# Reading an antibody interface on uS19c, one mutant at a time

The target is uS19c, a protein of the chloroplast ribosome's small subunit; the sequence here may be only one domain of it.

Target sequence: MSRSLKKIPFISLSLLTKIEKMNKIGSNRNIIITWSRSSTILPLMVGYTFAVYNGREHIPLLISDQMIGYKLGEFVQTRVYLGHTKTDKKSKR

The binder is an antibody Fv, with a heavy chain (HC) and a light chain (LC).

Starting design, HC then LC: VH: EVQLVESGGGLVQPGGSLRLSCATSGFTISKYWMSWVRQAPGKGLVWIGEVLLIKGKTNYTPSLKDQFTISRDNAKNTLYLQMNSLRAEDTAVYYCTRDPDLSEKPYTNSIAYWGQGTLVTVSS VL: DIQMTQSPSSLSASVGDRVTITCRASQDIYNFLNWYQQKPGKAPKLLIYYADKLESGVPSRFSGSGSGTDFTFTISSLQPEDIATYYCQQGFSSPWTFGQGTKLEIK

Here is the predicted structure of the unmutated complex.
């Protein structure tokens, strides 16, 4: 546990509520729609598909273990490009 | 090459049980969501349920959940559908299916691979 | 469960005609809509995924459009081998549900 003034990972309440509901039902195949590009990817999100808004449409993104700690928007370009994912564009912070 | 071959269909009396098999080849069965879909004669398609064996996850159409169980045998690369308490409305062609390869596609819950189906007839 | 309603339930068209089939979802499914072709006696075949993406090996005369609740499937120039029943299917929320189908015949 860090002694510095902590930065709490941001996750929108509406997104967290959707995930908790789906975990309770046990269905992780449903698409979770979000505009919250600044939400932090948490361990409980692994295996879900998020459709993240890029300014024009929602882009499906399957969450993997390696993505924990990053923000959702770091994996979705701000415009629709075939085959482009911003997996290495931004450090998490 | 991906291949899905259903078998085990046939005539069964109302109230009976039947287990369908889906022999698979050309892929690692545990890495994909696999499903069963049925089609009554002259009718539309009805999704029954799915399994992702590597994670032990199953999902079913709620109204069919108590009647059907999807399972598999790792050693045989075979998917199964156990059907119980069969009724006349369960008469259909049953298809074994698999998710698409995701290398070129967004994850969209489409059904890319279908077997040729096996007919189950529930009749006295 | 999300209901998928196709229109029309059947249609006849001539070779070379432009054919349009519509699909309506009972709630917003964004772009998570797939189209299948089923020829008589055969299993369904995926043609279009994610509303407008063409499956590999599918002829370019097939296309899809739409988002939200209203979707369109188009055959730009009908060929004799396109005789089939066409289904839409939503991939947004389980259980995955299909439209009732559209039977296409050649005049």
């Amino acid at each position: 546990m860090s002694r510095s003034l902590k930065k709490i990972p941001f996750i929108s309440l509406s997104l967290l509520t959707k995930i908790e509901k789906m975990n309770k039902i046990g269905s992780n195949r449903n698409i979770i729609i979000t505009w919250s590009r600044s939400s932090t990817i948490l361990p409980l999100m692994v295996g879900y598909t998020f459709a993240v808004y890029n300014g024009r449409e929602h882009i499906p993104l399957l969450i993997s273990d390696q993505m924990i700690g990053y923000k959702l928007g770091e994996f979705v370009q701000t415009r629709v490009y075939l085959g482009h994912t911003k997996t290495d564009k931004k450090s998490k912070r | 090459e991906v291949q899905l071959v259903e078998s085990g269909g046939g005539l069964v009396q109302p109230g009976g049980s039947l287990r369908l098999s889906c022999a698979t080849s050309g892929f690692t069965i545990s890495k994909y969501w696999m499903s069963w879909v049925r089609q009554a004669p002259g009718k539309g398609l009805v999704w029954i349920g799915e399994v992702l064996l590597i994670k032990g996850k199953t999902n079913y159409t709620p109204s069919l959940k108590d009647q059907f169980t999807i399972s598999r045998d790792n050693a045989k690369n075979t998917l199964y559908l156990q059907m119980n308490s069969l009724r006349a409305e369960d008469t259909a062609v049953y298809y074994c299916t698999r998710d698409p390869d995701l290398s070129e596609k967004p994850y969209t819950n489409s059904i890319a691979y279908w077997g040729q189906g096996t007919l189950v007839t529930v009749s006295s | 469960d999300i209901q998928m309603t196709q229109s029309p339930s059947s249609l006849s068209a001539s070779v070379g005609d432009r054919v349009t089939i519509t699909c309506r979802a009972s709630q917003d499914i964004y772009n998570f809509l797939n189209w299948y072709q089923q020829k008589p006696g055969k299993a369904p075949k995926l043609l279009i995924y994610y509303a407008d993406k063409l499956e590999s090996g599918v002829p370019s005369r097939f296309s899809g459009s739409g988002s939200g609740t209203d979707f369109t499937f188009t055959i730009s120039s009908l060929q004799p081998e396109d005789i089939a029943t066409y289904y839409c299917q939503q991939g947004f929320s389980s259980p995955w549900t299909f439209g009732q189908g559209t039977k296409l015949e050649i005049k």

Every structure here is a computed model, and every verdict on binding is a prediction of interface quality with no experiment behind it.

Residues are numbered sequentially along each chain. The site on the target combines a loop, G26 to I31, with strand residues I33, A51, H58, I59, P60 and L62, plus W35 and E57 nearby. It offers a positive charge at R29, an acid at E57, and a greasy patch around I31, I33, A51 and P60.

In the starting model, HC handles much of R29: W33 packs against it, E50 and D99 form salt bridges with it, and Y107 and N109 hydrogen-bond to it. LC covers the greasy patch with Y30, F32, Y50 and F92, while W96 also packs on R29. Each mutant below is built on the best design so far, the incumbent, and replaces it only if predicted to be better.

## 1. HC E50K + LC Y30D

Computed for HC E50K + LC Y30D: much weaker binding to the target. The incumbent stays. In CDR-H2, E50 packs on target R29 and forms a salt bridge with it. In CDR-L1, Y30 packs on target I33 and H58. The mutant's model is too uncertain to assign contacts to K50 or D30. A likely reason is charge: K50 would bring a positive side chain to an arginine, and D30 would put an acid where an aromatic ring covers I33. The two effects can't be separated.

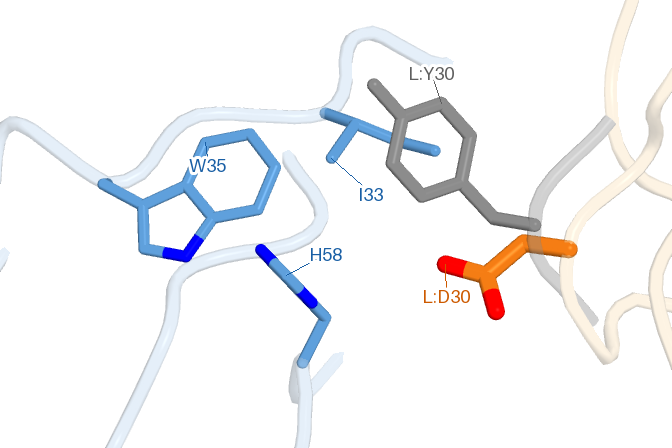
LC Y30D, with the old side chain in gray, the new one in orange and target residues I33, W35 and H58 in blue. Here and below, any dashes link polar atoms that lie close in one sampled model; the description keeps to bonds found in a majority of the models.

## 2. HC I54M + HC P106Y + LC S93A

For the HC I54M + HC P106Y + LC S93A variant, the predicted strength of binding grows. All three substitutions carry forward. In CDR-H3, P106 packs on target P60 alone, whereas Y106 reaches I59 as well, plausibly because its side chain is larger. Neighboring Y107 and T108 also gain contacts with P60, and Y107 packs on L62. In CDR-L3, S93 gives up a hydrogen bond to N30, and A93 only grazes that residue. Position 54 in CDR-H2 has no steady contact before or after. The gain belongs to the trio, not to any one member.

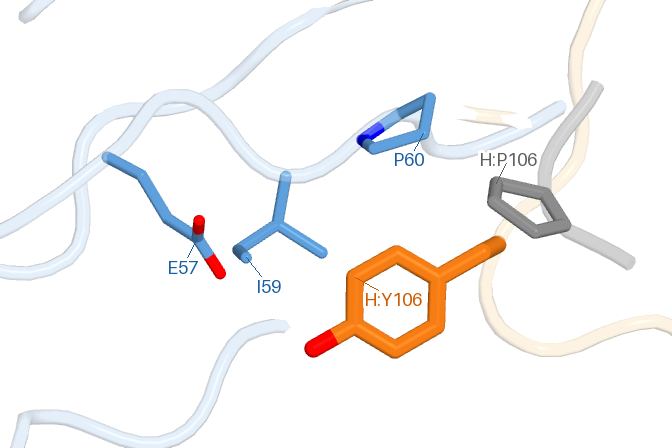
HC P106Y beside target residues E57, I59 and P60.

## 3. LC Y50H + LC S94V

The predicted affinity conferred by LC Y50H + LC S94V trails that of the incumbent, so nothing carries forward. In CDR-L2, Y50 packs on target P60 and its side chain hydrogen-bonds to the backbone of H58. H50 makes only marginal contact with E57, H58 and P60, perhaps because its ring is smaller and more polar. In CDR-L3, V94 keeps the hydrogen bond from its own backbone to N30 and adds packing on R29. A new salt bridge from LC K53 to E57 doesn't rescue the mutant. The contacts point toward position 50, but the pairing leaves that unproven.

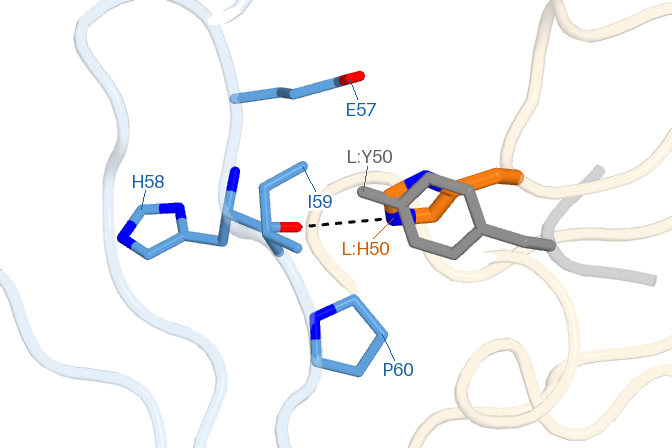
LC Y50H beside target residues E57, H58, I59 and P60.

## 4. HC E104K + HC K105P

Computed for HC E104K + HC K105P: tighter binding to the target. Both substitutions join the incumbent. They sit in CDR-H3, yet neither K104 nor P105 holds a steady target contact; E104 had none either, and K105 merely brushed P60. Elsewhere, Y107 gains a hydrogen bond to R29 but loses its backbone pairing with P60, and T108 no longer packs there. The contacts don't explain the predicted gain.

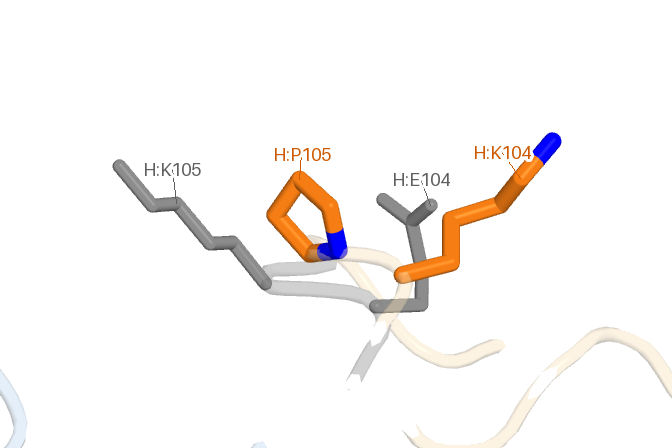
HC K105P and HC E104K, with no target residue close enough to be drawn.

## 5. LC F32Q + LC Y50N + LC F92L

For the LC F32Q + LC Y50N + LC F92L variant, the predicted strength of binding shrinks sharply. The incumbent stays. F32, in CDR-L1, packs on target I31, A51 and P60; Q32 keeps only I31. N50 loses the tyrosine's hydrogen bond to the backbone of H58 and its packing on E57, and hardly meets P60. L92 keeps its backbone pairing with I31 and its packing on I33, but no longer packs on I31. The likely cost is lost aromatic surface over a greasy patch, though the three contributions remain mixed.

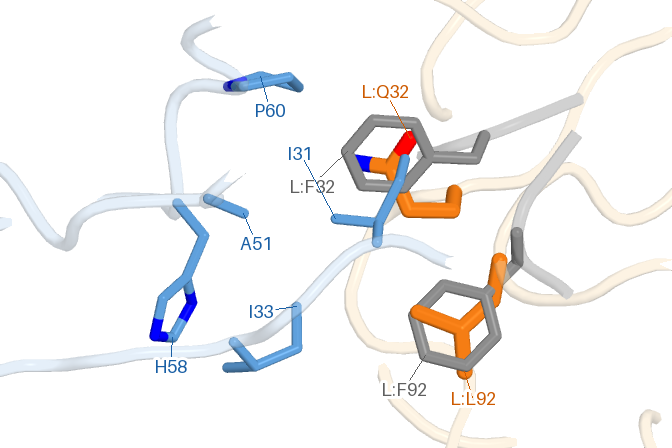
LC F32Q and LC F92L beside target residues I31, I33, A51, H58 and P60.

## 6. HC W33R + LC F32Y

The predicted affinity conferred by HC W33R + LC F32Y trails far behind that of the incumbent, which stays. In CDR-H1, W33 packs on target R29. R33 still packs there, but now two positive charges sit close together, a probable penalty. On LC, Y32 keeps I31 and P60 but loses A51. New contacts from HC L52 to R29 and HC N59 to S27 don't offset the predicted loss, and neither substitution can be blamed alone.

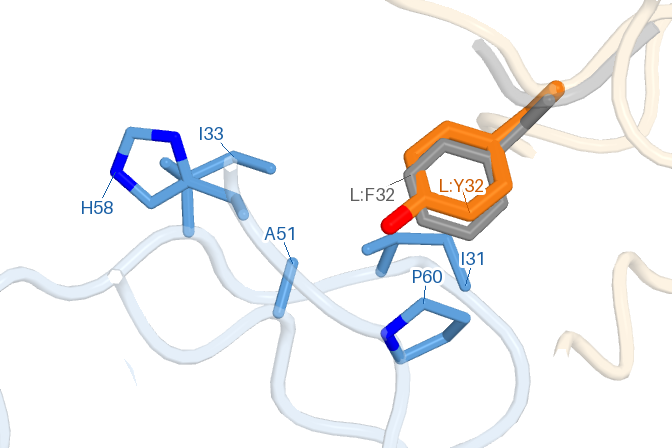
LC F32Y beside target residues I31, I33, A51, H58 and P60.

## 7. LC Y50S + LC W96Q

Computed for LC Y50S + LC W96Q: weaker binding to the target. The incumbent stays. S50 reaches nothing steadily, so the contacts Y50 makes with E57, H58 and P60 disappear. In CDR-L3, W96 packs on R29, while Q96 scarcely meets it. Both substitutions remove aromatic bulk, which probably matters, but their shares are unknown. LC K53 gains a salt bridge with E57, again without rescuing the mutant.

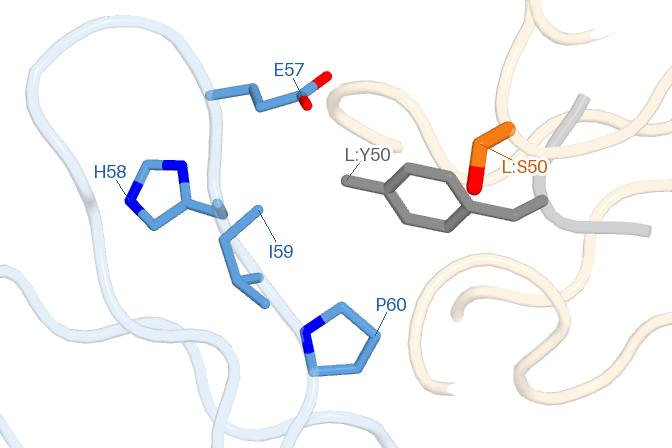
LC Y50S beside target residues E57, H58, I59 and P60.

## 8. LC Y30I + LC F32W

For the LC Y30I + LC F32W variant, the predicted strength of binding shrinks, and the incumbent stays. W32 packs on the same three target residues as F32: I31, A51 and P60. I30, however, only skims I33 and loses H58. The binder also shifts in the model, and HC Y107 loses its hydrogen bond to R29. A larger ring at position 32 may force some rearrangement, but the smaller side chain at 30 could be just as responsible.

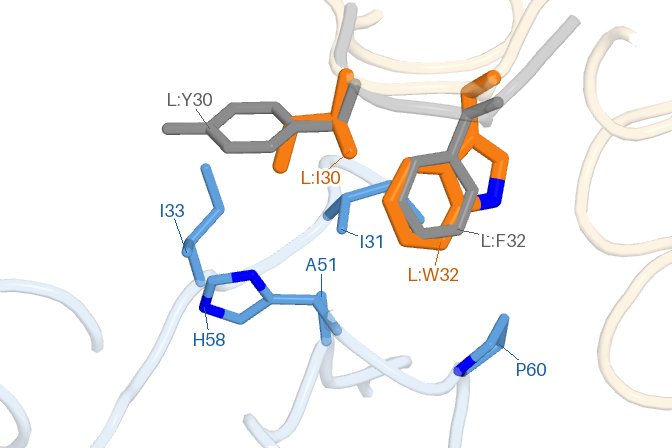
LC F32W and LC Y30I beside target residues I31, I33, A51, H58 and P60.

## 9. HC N59T + LC S94T

The predicted affinity conferred by HC N59T + LC S94T roughly equals that of the incumbent, which is kept. In CDR-H2, N59 lightly touches G26, S27 and R29; T59 touches only S27. T94 preserves the backbone hydrogen bond to target N30 and adds another to the same residue. HC Y107 loses its hydrogen bond to R29. These small gains and losses may simply balance.

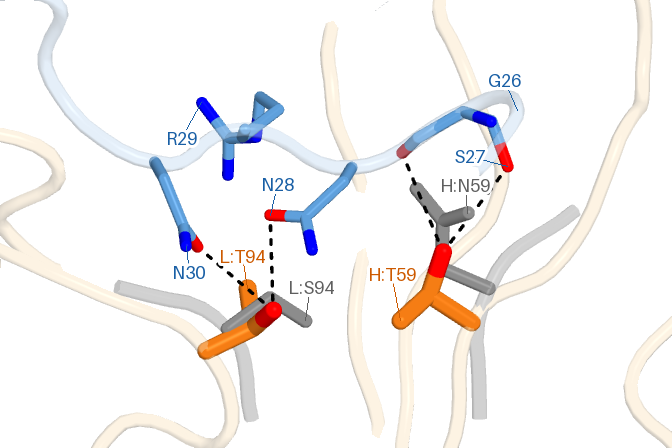
LC S94T and HC N59T beside target residues G26, S27, N28, R29 and N30.

## 10. HC E50R + HC Y107S

Computed for HC E50R + HC Y107S: much weaker binding to the target. The incumbent stays. R50 still packs on target R29, but the salt bridge is gone. S107 makes no steady contact, so the tyrosine's hydrogen bond to R29 goes too. Replacing an acid with a second arginine beside R29 is a likely problem, though Y107S may add to it. A new hydrogen bond from HC Y106 to E57 isn't enough.

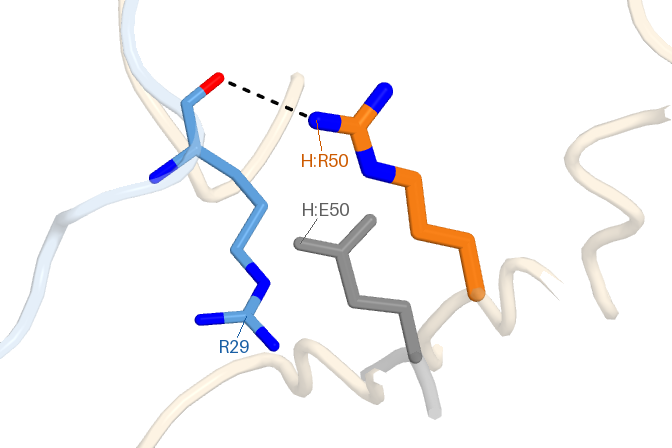
HC E50R beside target residue R29.

## 11. HC N109T + LC S94G

For the HC N109T + LC S94G variant, the predicted strength of binding persists, with no clear change. The incumbent stays. In CDR-H3, N109 hydrogen-bonds to both the backbone and side chain of R29; T109 barely reaches it. G94 keeps the backbone hydrogen bond to N30, as expected for a contact that needs no side chain. The prediction shows little overall penalty for losing the N109 contacts in this pairing.

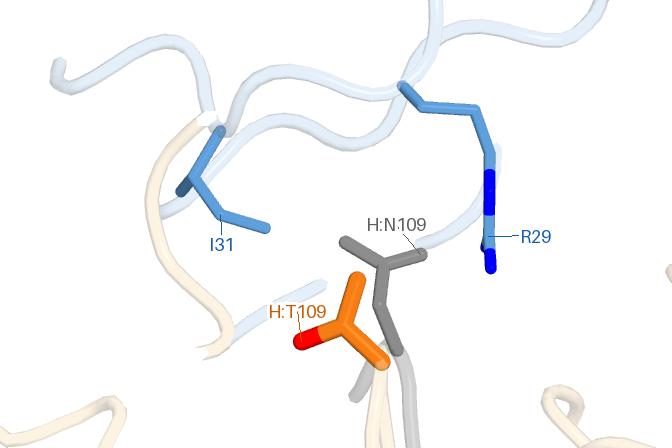
HC N109T beside target residues R29 and I31.

## 12. HC D99N + HC N109D + LC F32H

The predicted affinity conferred by HC D99N + HC N109D + LC F32H trails far behind that of the incumbent. None of the three is kept. In CDR-H3, D99 loses its salt bridge with R29 on becoming neutral N99, while D109 gains one. The acid has effectively moved, not vanished. H32 packs on I31 and P60 but drops A51, perhaps because it is more polar than phenylalanine. The three effects can't be divided.

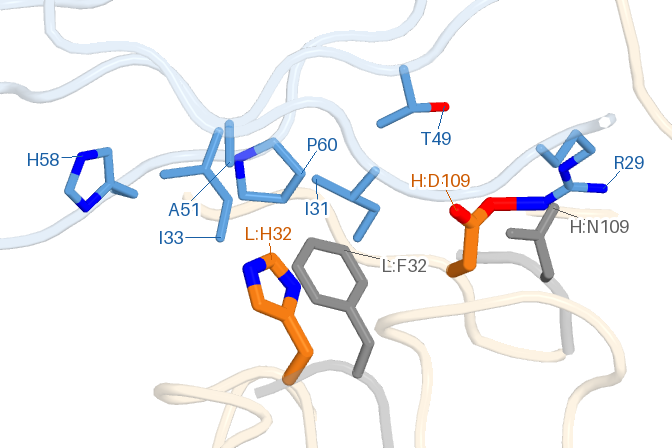
LC F32H and HC N109D beside target residues R29, I31, I33, T49, A51, H58 and P60.

## 13. HC Y106P + LC F92L

Computed for HC Y106P + LC F92L: essentially unaltered binding to the target. The incumbent stays. Returning position 106 to proline loses I59 but keeps P60. L92 retains the backbone pairing with I31 and packs on both I31 and I33, so leucine seems greasy enough here. The result also cautions against crediting Y106 alone for the earlier gain.

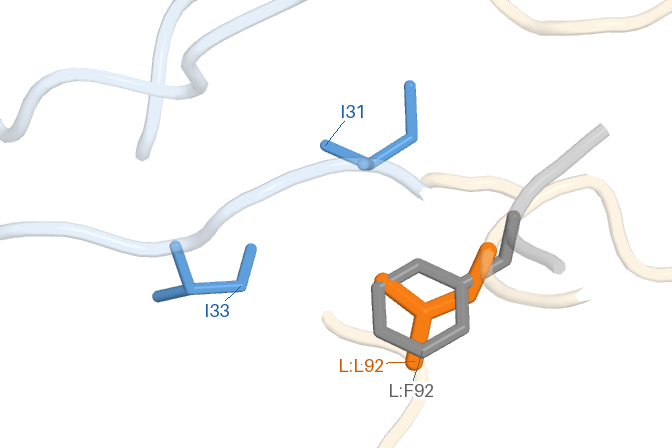
LC F92L beside target residues I31 and I33.

## 14. LC F32Y + LC Y50S

For the LC F32Y + LC Y50S variant, the predicted strength of binding shrinks sharply, and the incumbent stays. Y32 packs only on I31, losing A51 and P60, while S50 loses every steady contact of Y50. Together they strip much of the aromatic cover from P60, a plausible reason for the large drop. Neither substitution is tested alone.

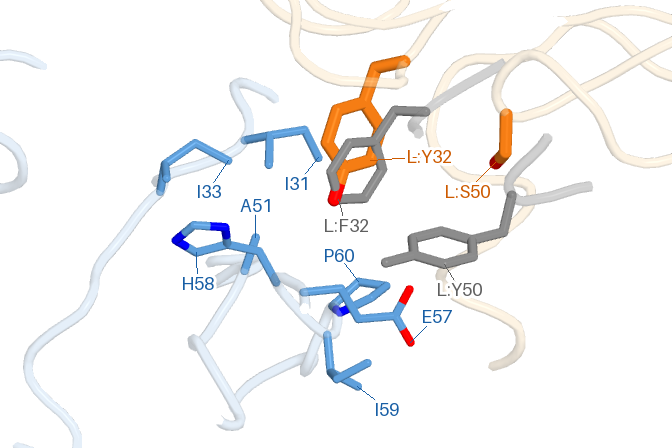
LC F32Y and LC Y50S beside target residues I31, I33, A51, E57, H58, I59 and P60.

## 15. LC Y30V + LC A93V

The predicted affinity conferred by LC Y30V + LC A93V trails that of the incumbent, which stays. V30 still packs on I33 but no longer on H58, probably because it is smaller than tyrosine. V93 gains packing on N30, while HC Y107 loses its hydrogen bond to R29. The extra contact at 93 doesn't make up the difference.

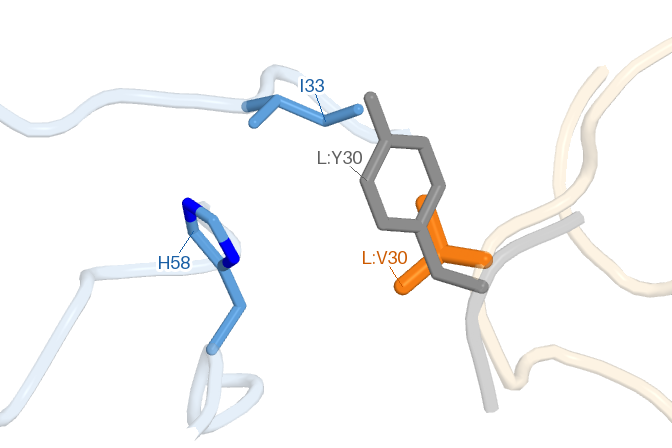
LC Y30V beside target residues I33 and H58.

## 16. HC L102P + LC N31K

Computed for HC L102P + LC N31K: tighter binding to the target. Both substitutions carry forward. In CDR-L1, N31 has no steady contact, whereas K31 forms a salt bridge with target E57. In CDR-H3, both L102 and P102 only graze L62. The new pairing of opposite charges is the clearest visible reason, but L102P is never separated from it.

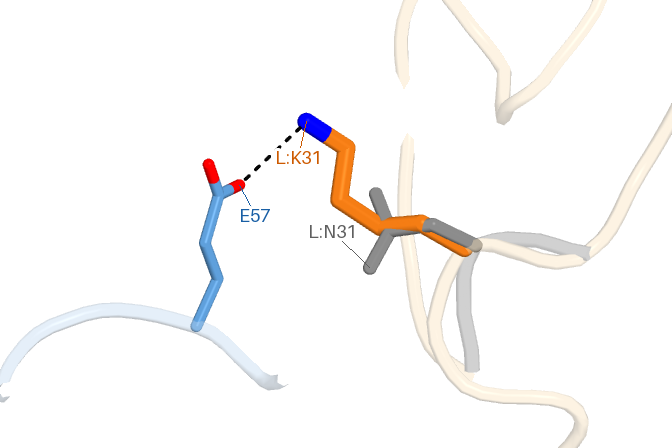
LC N31K beside target residue E57.

## 17. LC Y50F + LC F92V

For the LC Y50F + LC F92V variant, the predicted strength of binding persists, about level with the incumbent, which stays. F50 loses the hydrogen bond to the backbone of H58 but still packs on P60. V92 keeps the backbone pairing with I31 and packs on it, but loses I33. Keeping an aromatic ring at 50 may be what limits the damage.

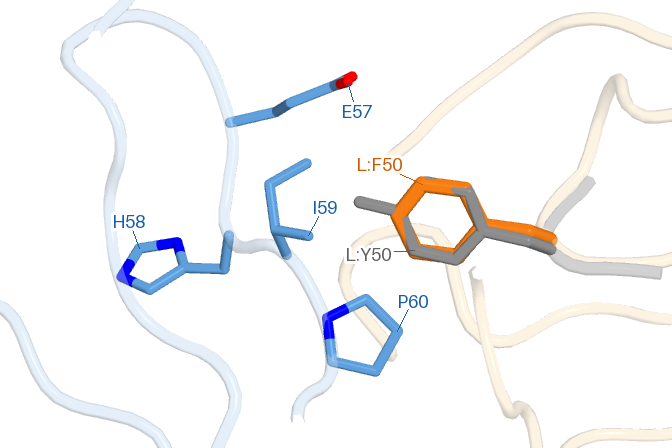
LC Y50F beside target residues E57, H58, I59 and P60.

## The final design

The best design overall is the mutant from trial 16, predicted to be far better than the start. It carries HC I54M, L102P, E104K, K105P and P106Y, with LC N31K and S93A.

Final design, HC then LC: VH: EVQLVESGGGLVQPGGSLRLSCATSGFTISKYWMSWVRQAPGKGLVWIGEVLLMKGKTNYTPSLKDQFTISRDNAKNTLYLQMNSLRAEDTAVYYCTRDPDPSKPYYTNSIAYWGQGTLVTVSS VL: DIQMTQSPSSLSASVGDRVTITCRASQDIYKFLNWYQQKPGKAPKLLIYYADKLESGVPSRFSGSGSGTDFTFTISSLQPEDIATYYCQQGFASPWTFGQGTKLEIK

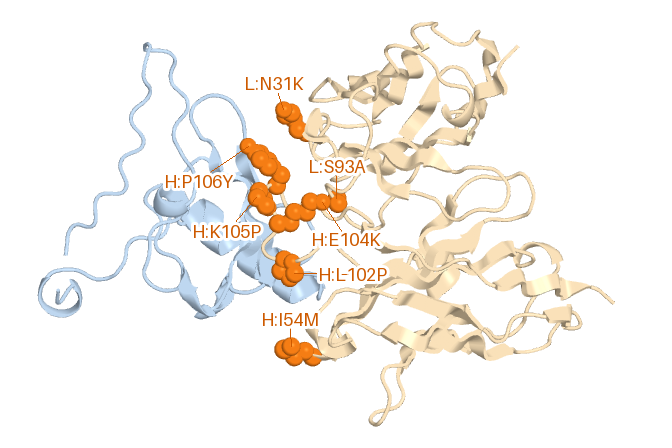
The whole final complex, with the target in pale blue, the binder in pale orange and the side chains that differ from the start as orange spheres.

## What this target wants from a binder

The predictions favor meeting target R29 with acids and aromatic rings. At HC 50, keep glutamate: both mutants with a basic residue there fall far behind, albeit with partners. HC D99 and the tryptophans at HC 33 and LC 96 also look worth keeping, on thinner evidence. HC N109 seems more forgiving, since N109T is tolerated alongside S94G.

Over the greasy patch, keep phenylalanine at LC 32. Glutamine, tyrosine, histidine and tryptophan all appear in losing mutants, though never alone. At LC 30, tyrosine is favored over aspartate, isoleucine and valine, with the same caveat. LC 50 wants an aromatic ring that packs on P60: phenylalanine is tolerated, while histidine, asparagine and serine occur only in losers. LC 92 needs a greasy side chain but not necessarily an aromatic one, as leucine and valine each hold level in one pairing.

Near E57, a lysine at LC 31 is promising. At LC 94 the backbone contact with N30 survives every change, so the side chain seems less important. The CDR-H3 changes at 102, 104 and 105 are worth keeping as part of the winning combinations, but their contacts don't say why. Above all, avoid placing positive charge against R29 or trading the aromatic cover at LC 32 and 50 for small or polar side chains.